# Designing a nanobody against a PadR N-terminal domain-containing protein

The target is a transcription regulator PadR N-terminal domain-containing protein from Bacillota.

Target sequence: MARAKFQTLTEQMFYILLCLRTECCGTDVMEQVRQLTRDRVTVGPGTLYSLLDSFLQAGMIRETRVEGRKRSYLITEAGQKALEEEYRRLQILTADYEACTGERRRLE

Starting nanobody, numbered sequentially rather than by an antibody scheme: QVQLQESGGGLVQPGGSLRLSCAASGFPFHIFEMSWVRQAPGEGREWVSSISSLGEKTYYADSVKGRFTIARDNVKNTLYLLMDSLKSDDTAVYYCARLVAGTREYDSWGQGTQVTVSS

All structures and outcomes here are computed predictions, not laboratory measurements.

## CDR1 and CDR2 near target Arg21 and Leu36

Leu54, in the nanobody's CDR2, rests against target Arg21 and Thr22. Is Leu54→Tyr predicted to be deleterious to binding?

Result: Yes, severely. The model cannot place this variant on the target with confidence, so there are no new contacts to inspect. Tyrosine's ring may be too large for the space that leucine occupies. The starting sequence remains the working design, the best so far and the one on which the next variant is built.

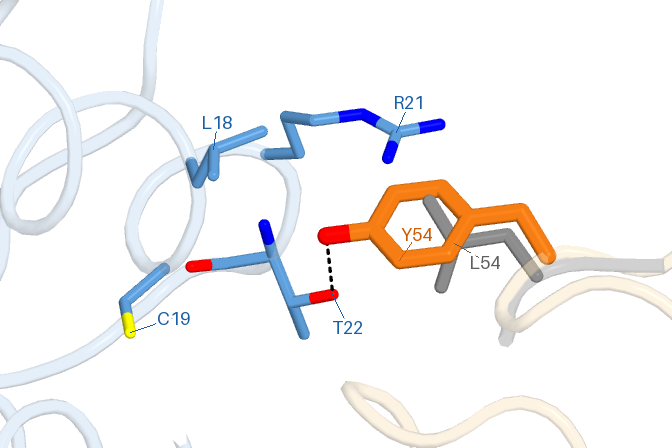
Leu54→Tyr beside target Leu18, Cys19, Arg21 and Thr22, with the old side chain gray, the new one orange and target residues blue. In every panel, a dashed line is a polar contact in that particular model; the text counts only contacts that most of the models share.

In CDR1, Ile31 lies against target Gln32 and Leu36. How would you classify the effect of Ile31→Leu on predicted affinity: enhancing, neutral or detrimental?

Result: Enhancing. Leu31 keeps those contacts and also reaches target Cys19. Leucine is the same size as isoleucine but branches farther from the backbone, which probably fits this largely nonpolar spot better. Leu31 enters the working design.

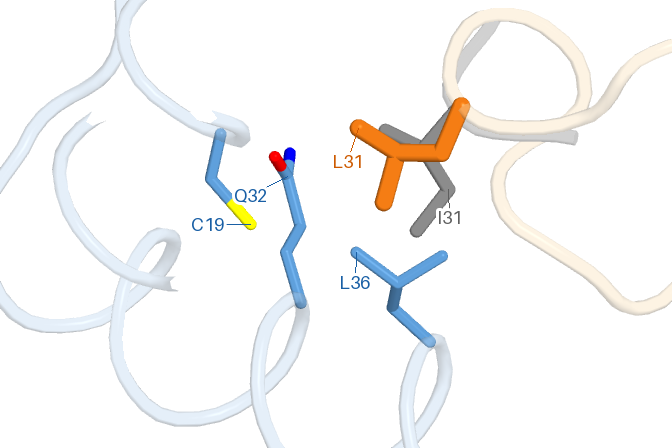
Ile31→Leu with target Cys19, Gln32 and Leu36.

Leu54→Asp puts a negative charge where the binder's leucine meets target Arg21 and Thr22. Is this variant expected to bind more tightly than the working design?

Result: No, far less tightly, and no reliable bound arrangement emerges. An acid near an arginine looks attractive, but aspartate gives up nonpolar surface and is costly to bury, which may outweigh any attraction. Leu54 stays.

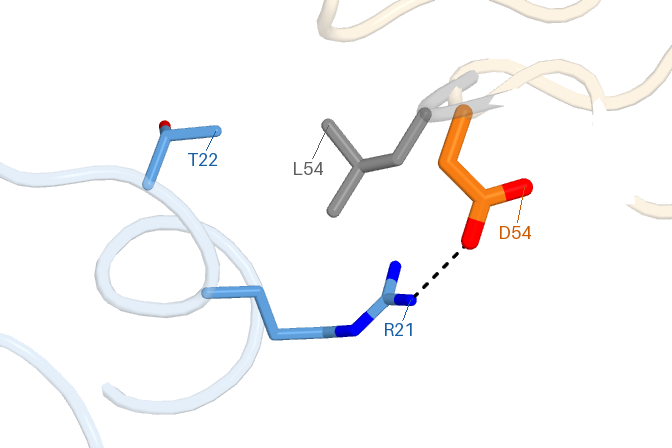
Leu54→Asp with target Arg21 and Thr22.

The binder's Leu31 now sits among target Cys19, Gln32 and Leu36. Is Leu31→Phe deleterious to modelled binding?

Result: Yes, strongly. The nanobody's position on the target becomes uncertain. Phenylalanine is also hydrophobic, so the likely trouble is the size and flat shape of its ring. Leu31 is kept.

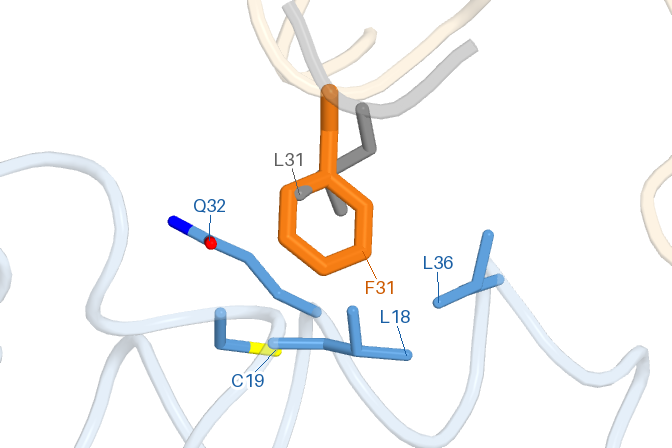
Leu31→Phe with target Leu18, Cys19, Gln32 and Leu36.

Glu56 in CDR2 forms a salt bridge with target Arg21. Is the computed effect of Glu56→Thr on affinity enhancing, neutral or detrimental?

Result: Highly detrimental, with no trustworthy model of the complex. Threonine has neither the charge nor the reach of glutamate, so loss of the salt bridge is a plausible cause. Glu56 remains.

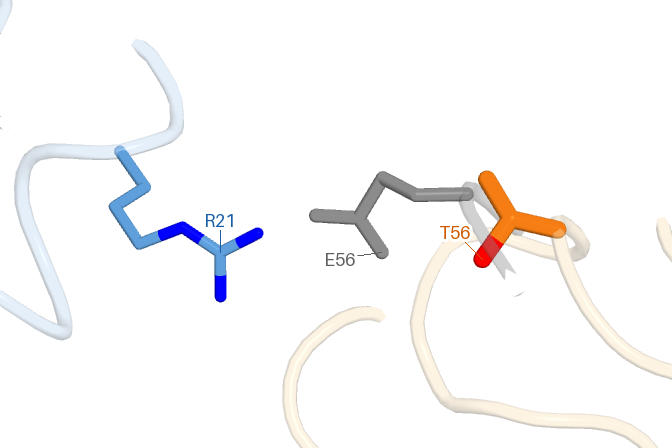
Glu56→Thr with target Arg21.

## The target's arginines and nearby Leu36

In CDR3, Asp107 makes a salt bridge with target Arg38. Is the Asp107→Thr variant predicted to bind more tightly than the working design?

Result: No, less tightly. Its placement is too uncertain for contacts to be read, but an uncharged threonine presumably cannot replace the acid's attraction to arginine. The working design keeps Asp107.

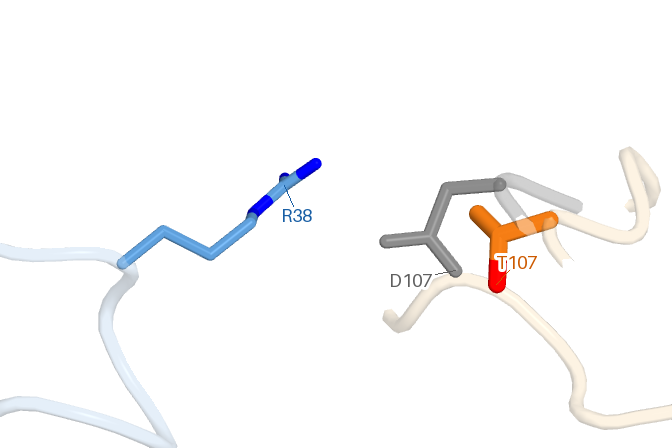
Asp107→Thr with target Arg38.

Phe32 in CDR1 leans on target Leu36. Is Phe32→Leu expected to harm binding?

Result: Yes, it is deleterious. Leu32 still meets target Leu36, but the binder's His30 loses its hydrogen bond to target Thr22, while the binder's Ser53 gains one to target Arg21. The smaller side chain may let the loops settle into a less favorable arrangement. Phe32 is retained.

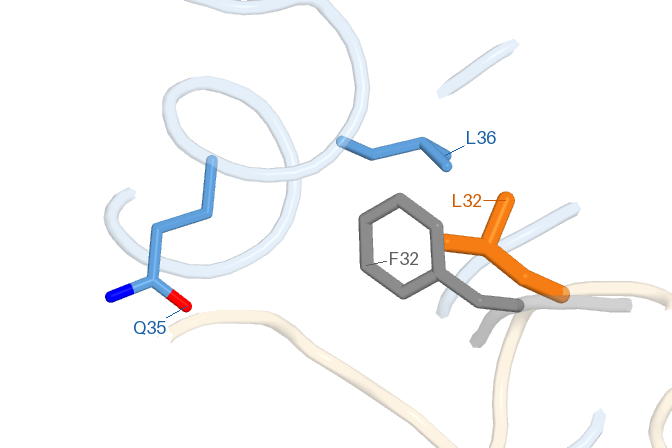
Phe32→Leu with target Gln35 and Leu36.

Gly102 in CDR3 only grazes target Arg40. Would you call Gly102→Pro enhancing, neutral or detrimental for modelled affinity?

Result: Neutral, or nearly so. Proline makes the same marginal contact. The loop apparently tolerates a stiffer backbone here without profiting from it, and the change is not carried forward.

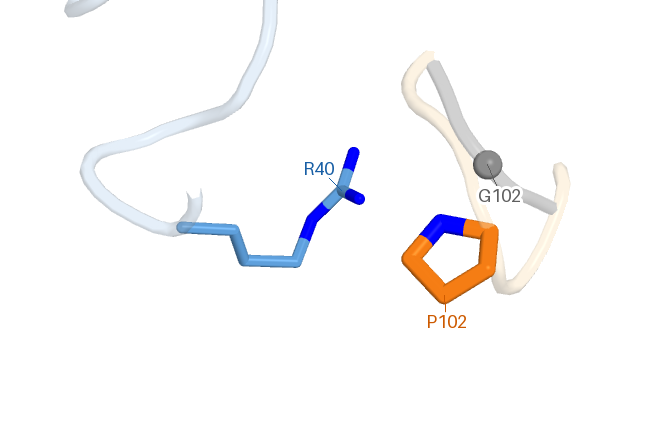
Gly102→Pro with target Arg40.

Leu54→Ser replaces the CDR2 leucine against target Arg21 and Thr22 with a small polar residue. Does this variant bind more tightly than the working design in the prediction?

Result: No, much less tightly, and the model finds no convincing way to seat it. Serine is neither bulky nor charged, which suggests that the problem it shares with tyrosine and aspartate is the loss of leucine's close nonpolar fit. Leu54 stays.

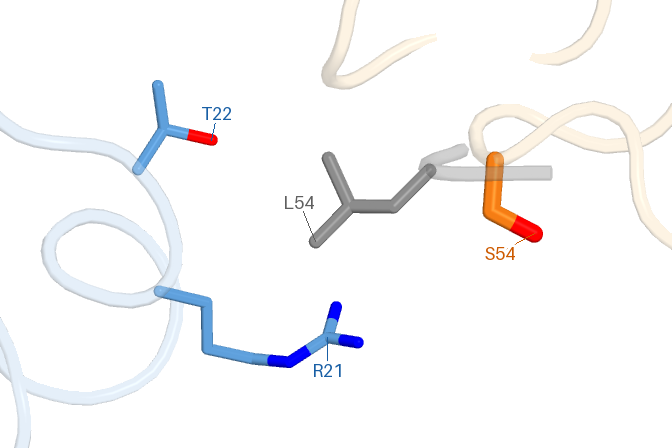
Leu54→Ser with target Arg21 and Thr22.

Ala101 in CDR3 tucks against target Leu36. Is Ala101→Arg deleterious to predicted binding?

Result: Yes, by a wide margin. No dependable complex is obtained. A long, charged side chain may not fit where a methyl group sits, and nearby target Arg40 could repel it. Ala101 is kept.

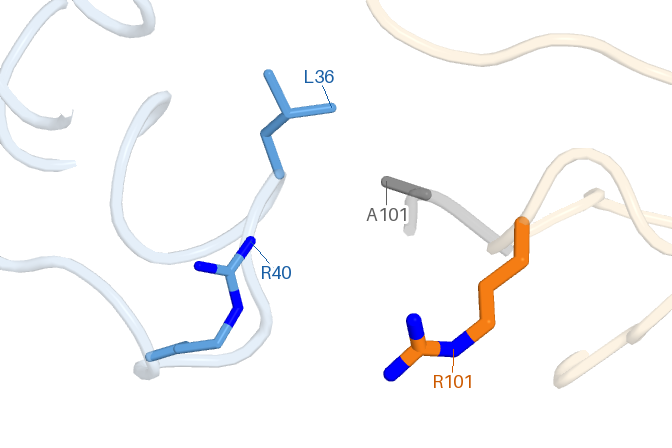
Ala101→Arg with target Leu36 and Arg40.

Glu56→Gln keeps the length of the binder side chain paired with target Arg21 but removes its charge. Is the expected effect on affinity enhancing, neutral or detrimental?

Result: Detrimental. Gln56 only brushes target Arg21, and the salt bridge is gone. Since the shapes are so similar, charge is probably what matters. The penalty is milder than with threonine, perhaps because glutamine preserves the reach. Glu56 remains.

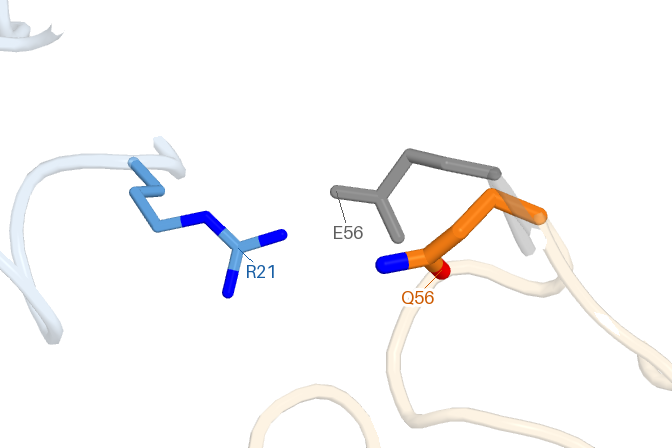
Glu56→Gln with target Arg21.

## CDR1 along the target helix

In the working design, Pro28 of CDR1 contacts target Gln35. Is the Pro28→Phe variant computed to bind more tightly?

Result: Yes, more tightly. Phe28 spreads across target Glu31, Gln32 and Gln35 and makes a backbone hydrogen bond to that Gln35, which the binder's Phe32 now also contacts. These target residues have polar tips, but their carbon stems probably offer a good surface for a ring. The gain comes despite loss of the salt bridge between binder Asp107 and target Arg38. Phe28 joins the working design.

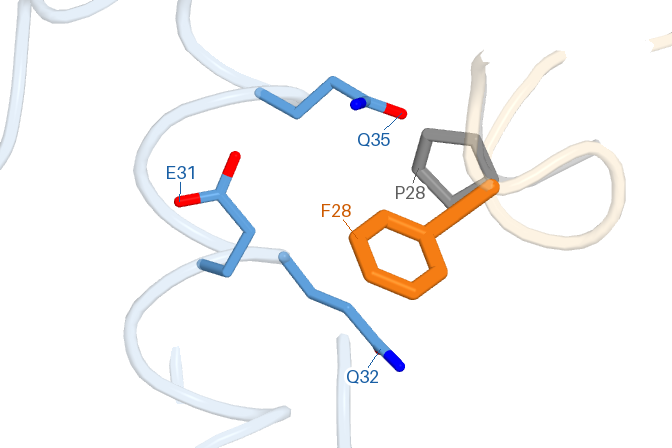
Pro28→Phe with target Glu31, Gln32 and Gln35.

The binder's Leu31 still lies against target Cys19, Gln32 and Leu36. Is Leu31→Thr predicted to be deleterious to binding?

Result: Yes, deleterious. Thr31 hydrogen-bonds to target Gln32 and still meets target Leu36, but no longer reaches target Cys19. The binder's Phe28 also picks up a contact with target Asp28. The new interactions seem not to repay the lost nonpolar packing, so Leu31 stays.

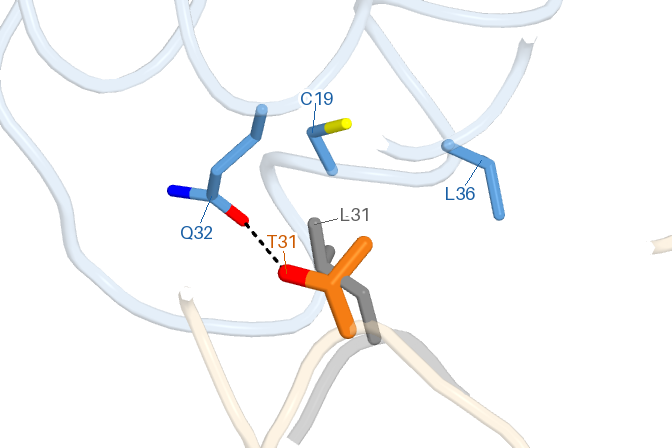
Leu31→Thr with target Cys19, Gln32 and Leu36.

The binder's Phe28 covers target Glu31, Gln32 and Gln35. How would you classify Phe28→Leu for computed affinity: enhancing, neutral or detrimental?

Result: Detrimental. Leu28 retains the contacts with target Gln32 and Gln35, including the backbone hydrogen bond, but loses target Glu31. The salt bridge from binder Asp107 to target Arg38 returns without making up the difference. This points to the ring's broader coverage as the useful feature, and Phe28 is kept.

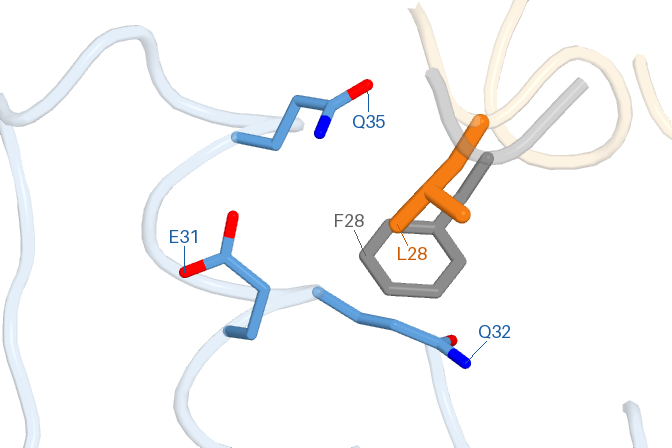
Phe28→Leu with target Glu31, Gln32 and Gln35.

In CDR1, Phe27 lightly touches target Gln35, while Phe32 presses on target Gln35 and Leu36. Is a variant with both Phe27→Met and Phe32→Tyr expected to bind more tightly than the working design?

Result: No, less tightly. Met27 remains a marginal contact, and Tyr32 now only skims target Gln35 and Leu36. The added hydroxyl may disturb the ring's seating, but neither change is tested alone, so the blame cannot be assigned. Neither is adopted.

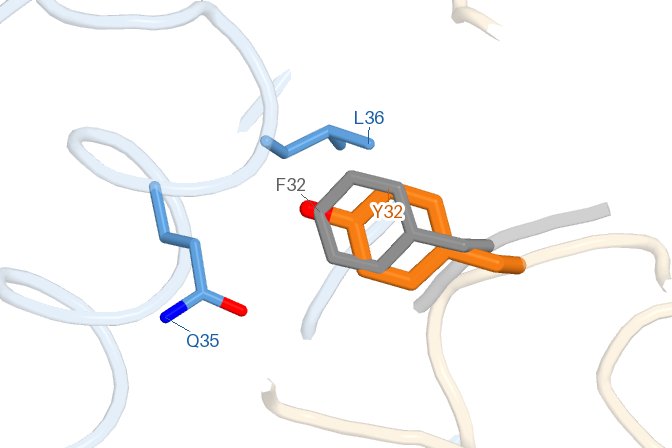
Phe32→Tyr with target Gln35 and Leu36.

With Phe28 in the working design, consider Leu31→Phe again, at the position touching target Cys19, Gln32 and Leu36. Is it deleterious to modelled binding in this setting?

Result: Yes, again severely, and again the nanobody has no well-defined placement. The same outcome with either proline or phenylalanine at binder position 28 suggests a local limit on space. Leu31 remains.

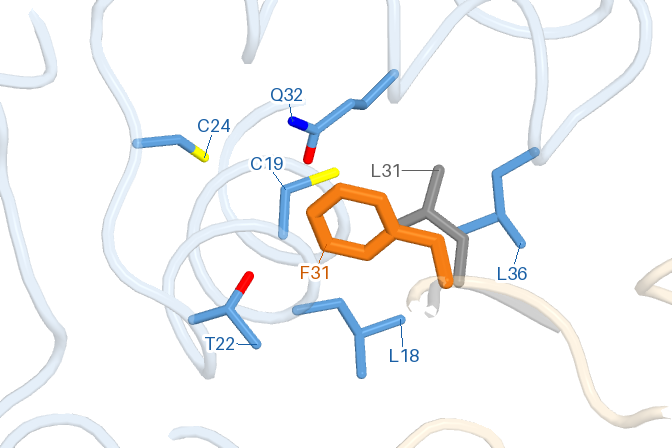
Leu31→Phe with target Leu18, Cys19, Thr22, Cys24, Gln32 and Leu36.

## The target loops at Arg38 and Thr22

In CDR3, Val100 rests on target Arg38, while Arg104 has no lasting contact with the target. Taken together, are Val100→Tyr and Arg104→Gly enhancing, neutral or detrimental for predicted affinity?

Result: Enhancing. Tyr100 lies against target Arg38 and hydrogen-bonds to target Arg40 and the backbone of target Thr37. The binder's Asp107 regains its salt bridge with target Arg38, and Gly104 makes no consistent contact. Tyrosine's combination of ring and hydroxyl plausibly suits this loop. However, removing the binder's arginine could also ease charge repulsion or alter CDR3's shape, so the credit belongs to the pair. Both enter the working design.

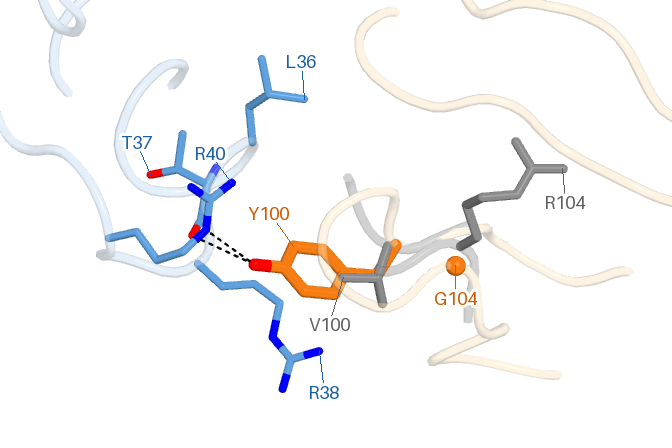
Val100→Tyr and Arg104→Gly with target Leu36, Thr37, Arg38 and Arg40.

Gly26 in CDR1 just reaches target Gln35, and Leu54 in CDR2 sits on target Arg21 and Thr22. Is the variant combining Gly26→Leu and Leu54→Val predicted to bind more tightly than the working design?

Result: No, far less tightly. Leu26 finds no stable partner on the target, and Val54 makes only glancing contact with target Arg21 and Thr22. Valine may be too short, in keeping with this position's sensitivity to other replacements, though losing the flexible glycine could also contribute. Neither change is kept.

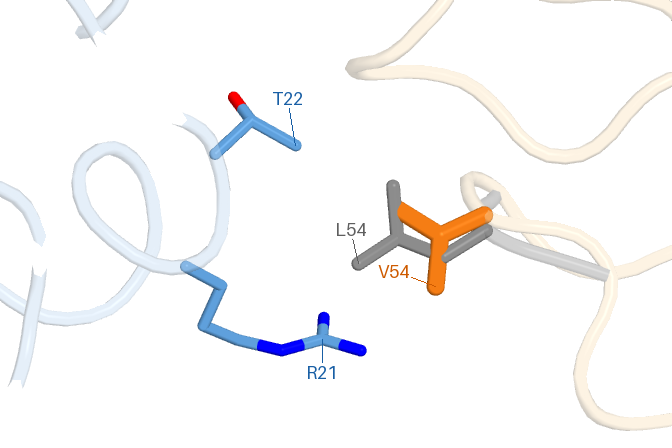
Leu54→Val with target Arg21 and Thr22.

## The whole interface

The best design overall carries Pro28→Phe, Ile31→Leu, Val100→Tyr and Arg104→Gly. It is predicted to be a far better binder than the starting nanobody, although its modelled interface is only moderately confident.

Final sequence: QVQLQESGGGLVQPGGSLRLSCAASGFFFHLFEMSWVRQAPGEGREWVSSISSLGEKTYYADSVKGRFTIARDNVKNTLYLLMDSLKSDDTAVYYCARLYAGTGEYDSWGQGTQVTVSS

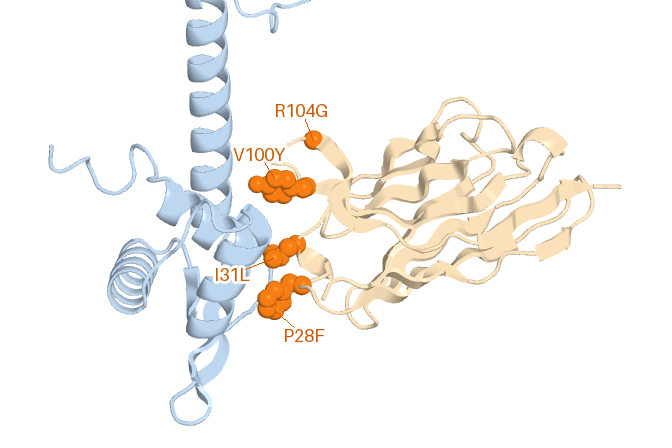
The final complex, with the target pale blue, the binder pale orange and the side chains that differ from the start as orange spheres.

What, then, does this target want? Along the target helix from Glu31 to Leu36, the predictions favor well-fitted nonpolar side chains in CDR1: a broad phenylalanine ring at 28, leucine at 31 and phenylalanine at 32. Among them, the binder's His30 hydrogen-bonds to target Thr22 and Gln32.

At target Arg21 and Thr22, they favor leucine at binder position 54 and a negatively charged glutamate at 56. The binder's Ser53 adds a hydrogen bond to target Arg21, though neither it nor His30 is varied here.

At the target loop around Arg38 and Arg40, they favor a CDR3 with tyrosine at 100, tested only alongside glycine at 104, and aspartate at 107, although its salt bridge comes and goes. Small alanine is preferred to arginine at 101, even though it is not among the final design's main contacts.

In the binder, the predictions argue against an aromatic ring or a small polar residue at 31, a larger or more polar residue at 54 and probably a shorter one, leucine in place of the rings at 28 and 32, and removal of the acids at 56 and 107.